Target, a DUF4178 domain-containing protein from a Gemmatimonadota bacterium: MPEAPQWARVRGEVNCHVRRGAWYEVLRLTPEDAVLEVNRQPVRLERASLEIVPRRPERWSVVDRPRDSVDMPMSWGSRYVVCPRCCHRQSLSGQPAQLPCAMCGGVFAIAWDDHP

Starting design, a 94-residue minibinder: QSRYEKALAELAELMKKMEKGELSDIDKKKFKEILDEIAKLAAAGKLSEKLVKEGSDKINFYVMKAGQISGLTENEEDRILAIMEKEMIRVKSQ

Co-folded model of the target and the binder:
Amino acid sequence: MPEAPQWARVRGEVNCHVRRGAWYEVLRLTPEDAVLEVNRQPVRLERASLEIVPRRPERWSVVDRPRDSVDMPMSWGSRYVVCPRCCHRQSLSGQPAQLPCAMCGGVFAIAWDDHP
Amino acid sequence: QSRYEKALAELAELMKKMEKGELSDIDKKKFKEILDEIAKLAAAGKLSEKLVKEGSDKINFYVMKAGQISGLTENEEDRILAIMEKEMIRVKSQ
């Protein structure tokens, strides 16, 4: 019996090849590793570096600007949001309850209570 | 400027390959090199506002859509995006 797909996000303290705050479908999961679908490509990451949930998230992740990212565009300020559907990163002003994604057009609530 | 326009055309071709699921390991390395070249040419400060805007629009879209599968780290994406933002600010202030 196939199980519903799980979804994963890297923990905020991990620096790796995938976007902080982005949710990816889990293709394969072992005790040590997970294989995520990143833009139709399999990417292997250590399971310990991931937050895994049983259903597709539908809220923007809020990500604090990393201290070592001094090269980041100046217009983004101190934090940004990551689309739960297409992983688009965009700037955030204020503290709105929901936000449309400039890339995919979806409108989602913002997960102010859930930090990666 | 001819090198810059050529690099933008090569980026568009890689985008077509990505949409078909046909990016090879060689293509991924080439993508990274092309982005570095575009940023380097823009940062030299010799491009017109029109060319900087065209490159900035394409870089923003392509990096956000394809950067991760092409082997760029999040920090490398940020660096490239910031270079293009800085050049857009410069050309608009002239």

The site is built largely from target loops, bordered by strands and a short helix. It offers basic side chains (R19, R20, R40, R89), polar ones (N15, Y24, N39, H88) and hydrophobic ones (M72, P73, W76, M103). The binder approaches mainly with its third helix, from F61 to I69, and its fourth, from E74 to E85.

Every structure and binding effect here is computed, not observed. Each variant is made from, and compared with, the parent sequence, meaning the best design up to that point.

## Variant 1: positions 64 and 78

With M64→E and D78→N applied, binding is predicted to improve. On the binder's third helix, M64 lies against target W76, H88 and R89. Glutamate keeps the backbone hydrogen bond to target R19, adds salt bridges to R19 and R89, and hydrogen-bonds to H88 and the R89 backbone. Binder N78 trades a salt bridge with R89 for a hydrogen bond. An acid between arginines is a plausible source of the gain, though the substitutions come as a pair. Both enter the parent sequence.

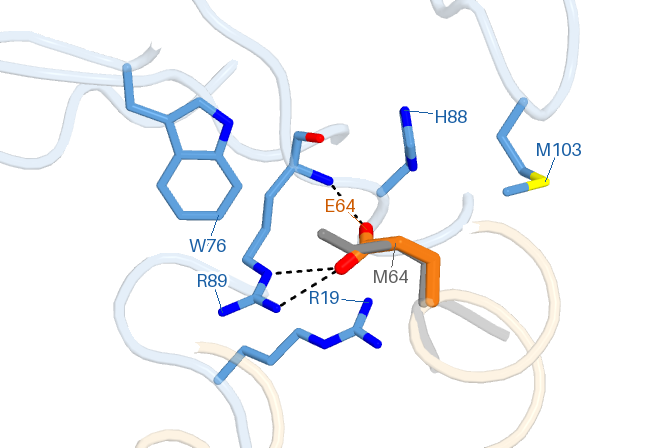
M64→E near target R19, H88 and R89, with the old side chain gray, the new one orange and target residues blue. Each close-up shows one of several predicted models, with close polar atoms joined by dashes; the text counts only contacts that most of the models share.

## Variant 2: positions 61 and 85

Given F61→M and E85→P, the binder is expected to bind far worse. In the parent, F61 rests on target M103, while E85 hydrogen-bonds to target S75 and the backbone of M74 and S75. The variant has no reliable placement. Proline cannot replace those bonds and may also distort the fourth helix.

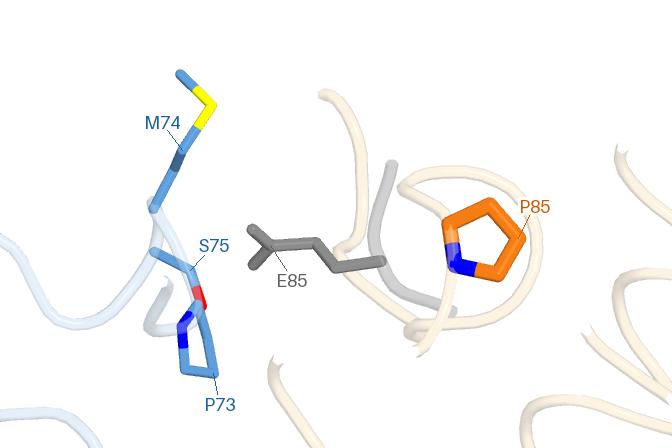
E85→P beside target P73, M74 and S75, with the variant laid onto the parent's pose.

## Variant 3: positions 64 and 74

Against the parent, the E64→Y, E74→W variant ranks far lower for predicted binding. Both glutamates form salt bridges with target R89, and E64 also pairs with R19. With bulky, neutral rings in their place, the model finds no convincing complex, perhaps through lost charge, crowding or both.

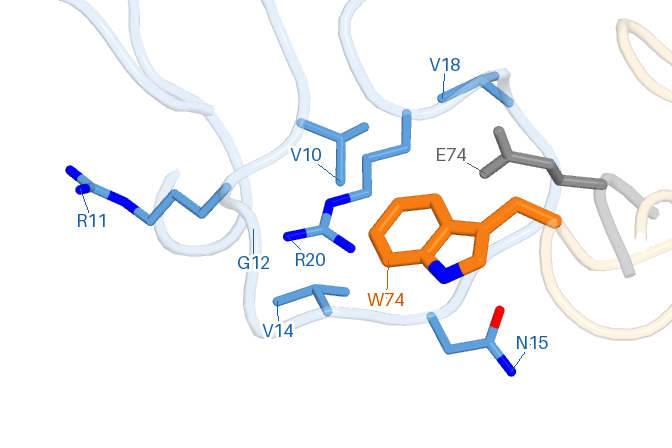
E74→W near target V14, N15, V18 and R20.

## Variant 4: positions 64 and 72

The E64→N, L72→Y variant shows poorer computed binding. Binder position 72, in the loop between the contacting helices, bonds to target H17 through its backbone with either side chain. The shorter, neutral N64 still touches target H88 but gives up the salt bridges to R19 and R89, the likelier cause.

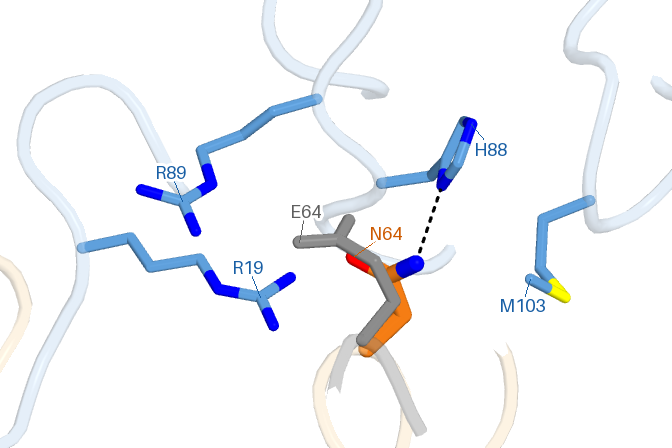
E64→N beside target R19, H88 and R89.

## Variant 5: positions 75 and 85

Following N75→L and E85→K, predicted binding falls sharply, and the binder's placement becomes uncertain. The parent's N75 nestles against target N15, where leucine would offer no polar side chain. Lysine at 85 cannot accept hydrogen bonds from the backbone of target M74 and S75 as glutamate can. Either change could be responsible.

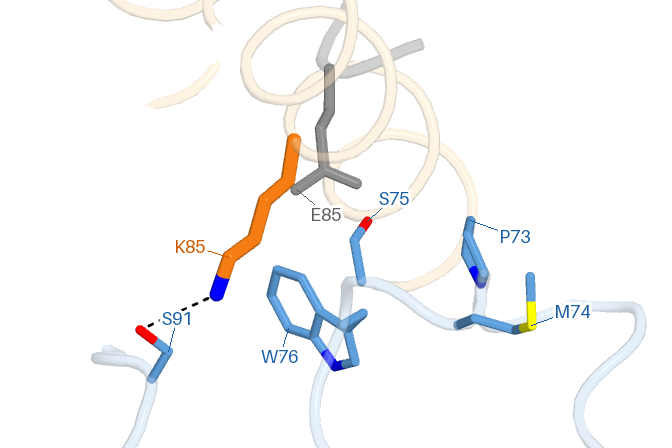
E85→K near target P73, M74, S75 and W76.

## Variant 6: positions 61 and 73

The predicted effect of F61→I and T73→Q on binding is negative. In the binder's loop, Q73 preserves threonine's hydrogen bond to target N15 and its contact with C16. I61, however, loses the contact with target M103, suggesting that a flat aromatic ring reaches this methionine better than a short, branched chain.

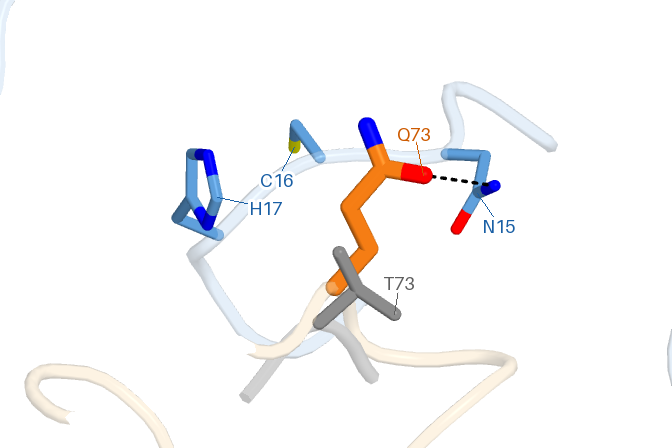
T73→Q beside target N15, C16 and H17.

## Variant 7: positions 61 and 78

With F61→H and N78→Y applied, binding is expected to be much weaker. H61 also fails to hold target M103. Y78 reaches target W76 and hydrogen-bonds to Y80, but drops asparagine's bond to R89, and binder E74 shifts its salt bridge from R89 to R20. The new aromatic contacts apparently do not cover these losses.

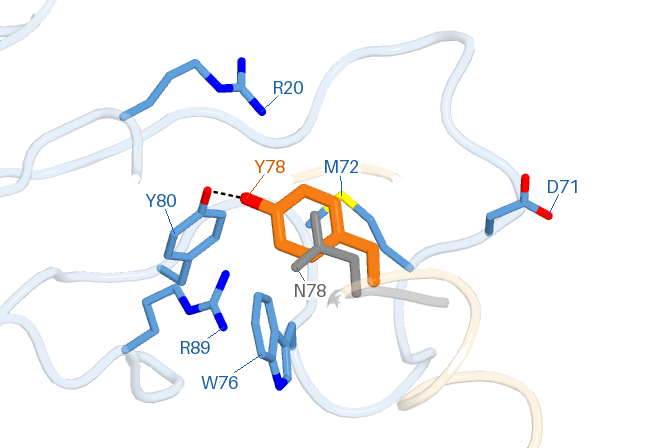
N78→Y among target M72, W76, Y80 and R89.

## Variant 8: positions 73 and 78

If the binder is given T73→K and N78→D, it is predicted to bind worse. D78 restores the original salt bridge with target R89, while K73 lies along target N15, C16 and H17 without threonine's hydrogen bond. Binder F61 slips off M103, and E64 loses backbone-mediated bonds to R19 and R89. A recovered salt bridge need not mean a better interface overall.

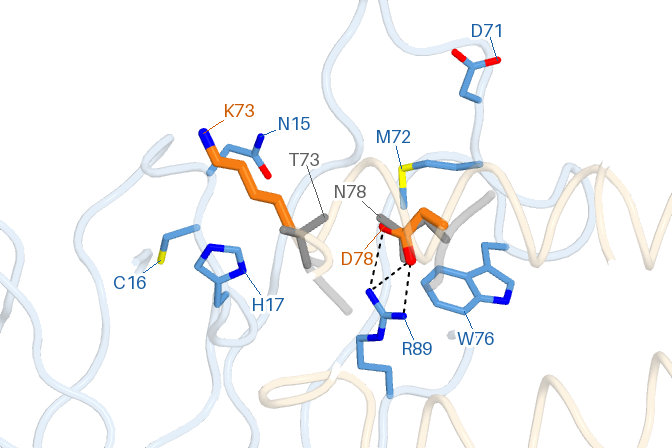
T73→K and N78→D near target N15, C16, H17, M72 and R89.

## Variant 9: positions 9 and 68

Compared with the parent, the A9→K, Q68→D variant ranks lower for modelled binding. Position 9, on the binder's first helix, has no lasting target contact either way. Q68 fits against target R19, Y24 and V38. Aspartate keeps the hydrogen bond to Y24 and touches V38, but no longer packs against R19 or Y24, and binder E64 loses H88. The shorter side chain may fill this spot less well.

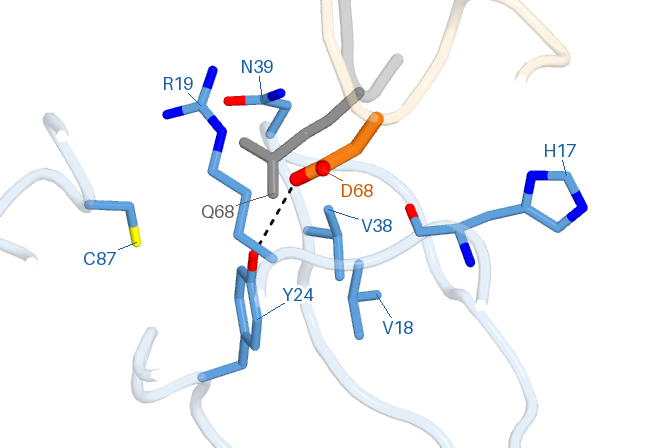
Q68→D near target R19, Y24 and V38.

## Variant 10: positions 57 and 69

The D57→N, I69→R variant shows better predicted binding. Binder position 57 makes no consistent target contact before or after. At 69, isoleucine touches target N39 and Q41, whereas arginine lies along N39 and R40. A long, polar side chain may suit this polar edge, but it also brings like charges together at R40, so the contacts do not clearly explain the gain. Both substitutions join the parent sequence.

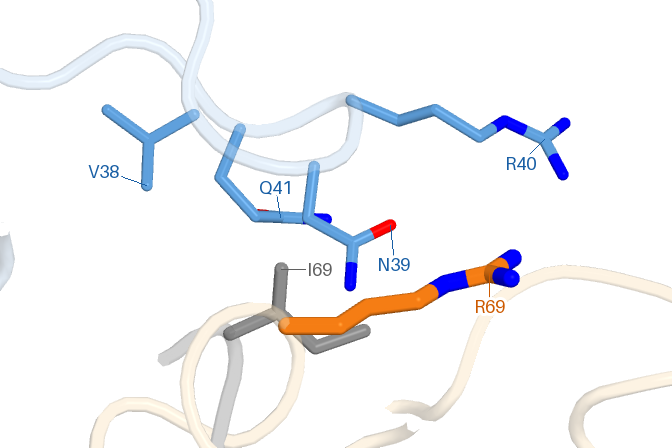
I69→R beside target V38, N39, R40 and Q41.

## Variant 11: positions 64 and 69

Following E64→Q and R69→I, computed binding is greatly reduced. Glutamine is about the size of glutamate and still bonds to the target's R89 backbone, but loses the salt bridges to R19 and R89 and the hold on H88. I69 returns to target N39 and Q41 and also touches V38. Charge at 64 probably matters, although the reversal at 69 may contribute.

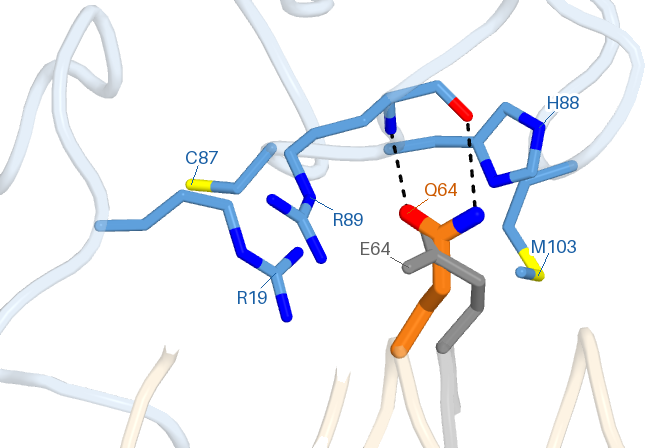
E64→Q near target R19, H88 and R89.

## Variant 12: positions 75 and 77

The expected effect of N75→D and E77→A is strongly negative, with no dependable pose. Binder N75 hydrogen-bonds to target N15, and E77 forms salt bridges with R19 and R89. Alanine cannot make those bridges, and a new acid at 75 does not appear to compensate.

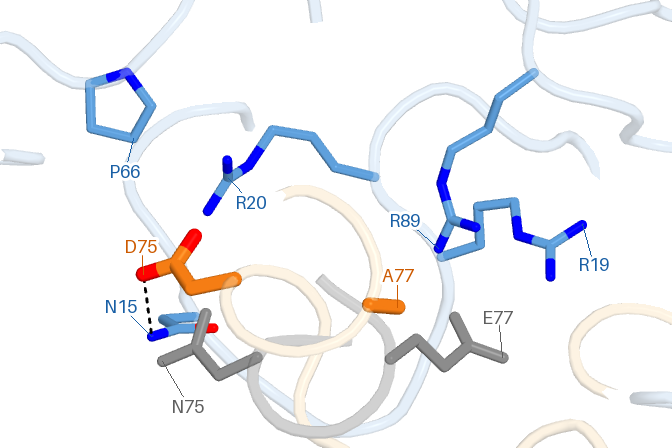
N75→D and E77→A near target N15, R19 and R89.

## Variant 13: positions 60 and 74

With N60→Q and E74→M applied, predicted binding is much poorer. Binder position 60 has no persistent target contact in either form. Methionine at 74 keeps the backbone bond to target C16 and lies against R19 and R20, but loses the salt bridge to R89 and the hydrogen bond to the R20 backbone. Packing alone seems a poor replacement.

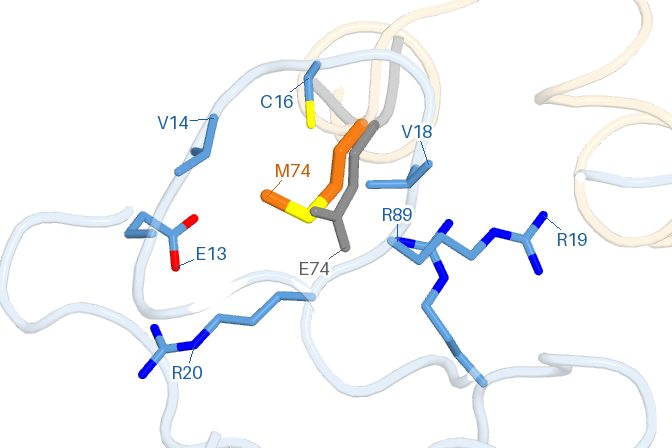
E74→M among target C16, R19, R20 and R89.

## Variant 14: positions 62 and 74

Given Y62→F and E74→M, the binder is predicted to bind far worse. Neither ring at 62 engages the target steadily. The methionine again forfeits glutamate's bonds to target R89 and R20, and binder F61 loses M103. A large drop with different partner substitutions points to E74→M as the common cause.

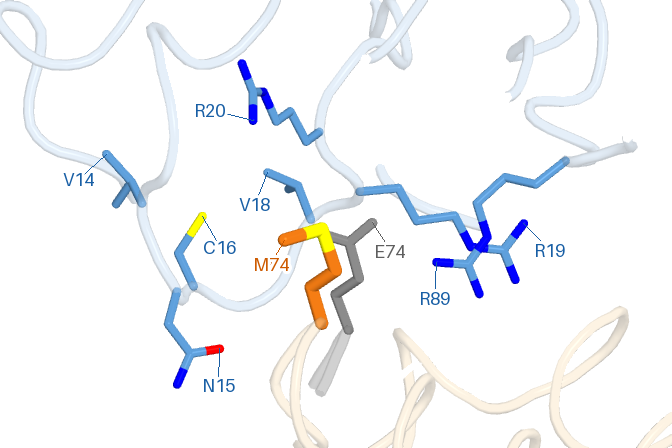
E74→M near target V18, R19, R20 and R89.

## Variant 15: positions 60 and 70

Against the parent, the N60→Q, S70→V variant ranks far higher for predicted binding. Both positions lie on the binder's third helix, and neither makes regular target contact, old or new. Elsewhere, binder R69 gains a hydrogen bond to the target's N39 backbone, E74 settles against R20 and L81 meets W76, while N75 loses a bond to N15. The helices may sit better, but the contacts leave the size of the gain unexplained. Both substitutions are carried forward.

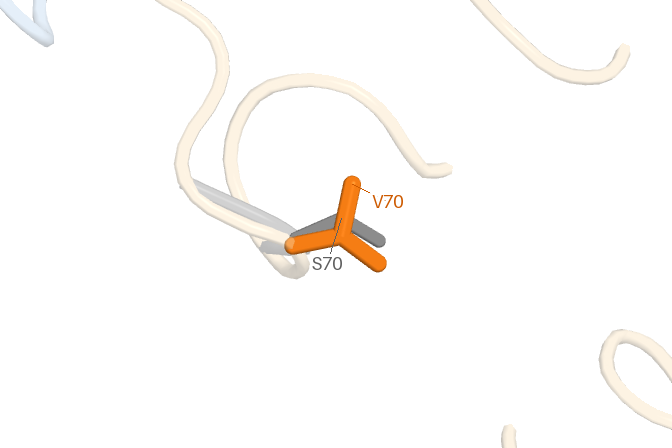
S70→V, with no target residue close enough to be drawn.

## Variant 16: positions 64 and 77

The E64→D, E77→Q variant shows much weaker modelled binding and no trustworthy pose. Both glutamates pair with target R19 and R89 in the parent. Aspartate keeps the charge but shortens the reach, and glutamine keeps the reach but removes the charge. The arginines may require both properties.

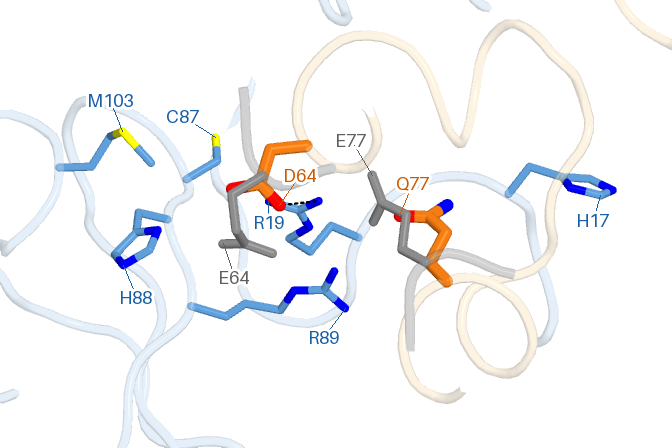
E64→D and E77→Q near target R19, H88 and R89.

## Variant 17: positions 68 and 77

Following Q68→E and E77→D, predicted binding drops steeply, again without a reliable placement. E68 puts a charge where neutral glutamine fits against target Y24 and V38, and D77 may be too short to bridge R19 and R89. Their separate effects cannot be told apart.

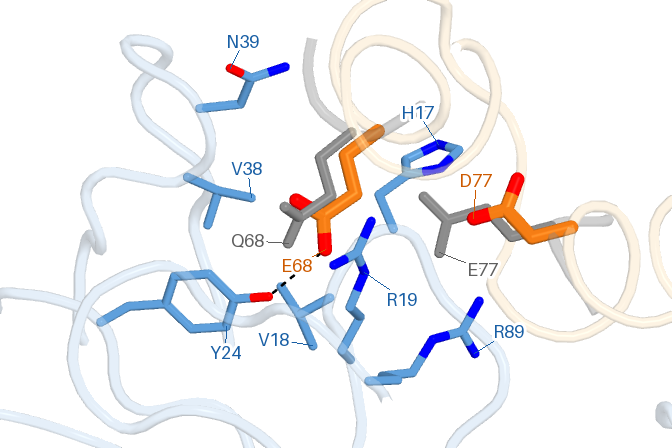
Q68→E and E77→D near target R19, Y24, V38 and R89.

## What the target wants

The best design is variant 15, carrying D57→N, N60→Q, M64→E, I69→R, S70→V and D78→N. It is predicted to bind far better than the start, with a confidently modelled interface.

Final sequence: QSRYEKALAELAELMKKMEKGELSDIDKKKFKEILDEIAKLAAAGKLSEKLVKEGSNKIQFYVEKAGQRVGLTENEENRILAIMEKEMIRVKSQ

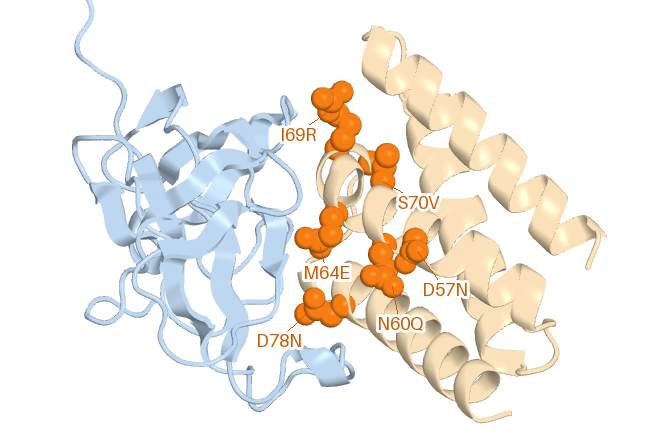
The final complex, with the target pale blue, the binder pale orange and side chains that differ from the start as orange spheres.

Above all, the predictions favor glutamates at binder positions 64, 74 and 77, gathered around target R19 and R89. Every variant that replaces one of them ranks lower, though always alongside a second substitution.

Around that center, they favor an aromatic F61 against target M103, a neutral Q68 against Y24 and V38, and a long, polar R69 along N39. Small polar residues suit binder positions 73 and 75 beside target N15 and C16, and position 78 beside R89. Binder L81 covers target P73 and W76, while E85 accepts hydrogen bonds around M74 and S75. Q60 and V70 are worth keeping together, even without direct contacts.

The predictions argue against shortening or neutralizing the central glutamates, putting bulky rings at 64, 74 or 78, adding an acid at 68, or placing proline or lysine at 85. More acid is not automatically better on this basic surface: the favored designs put it where it can reach the arginines.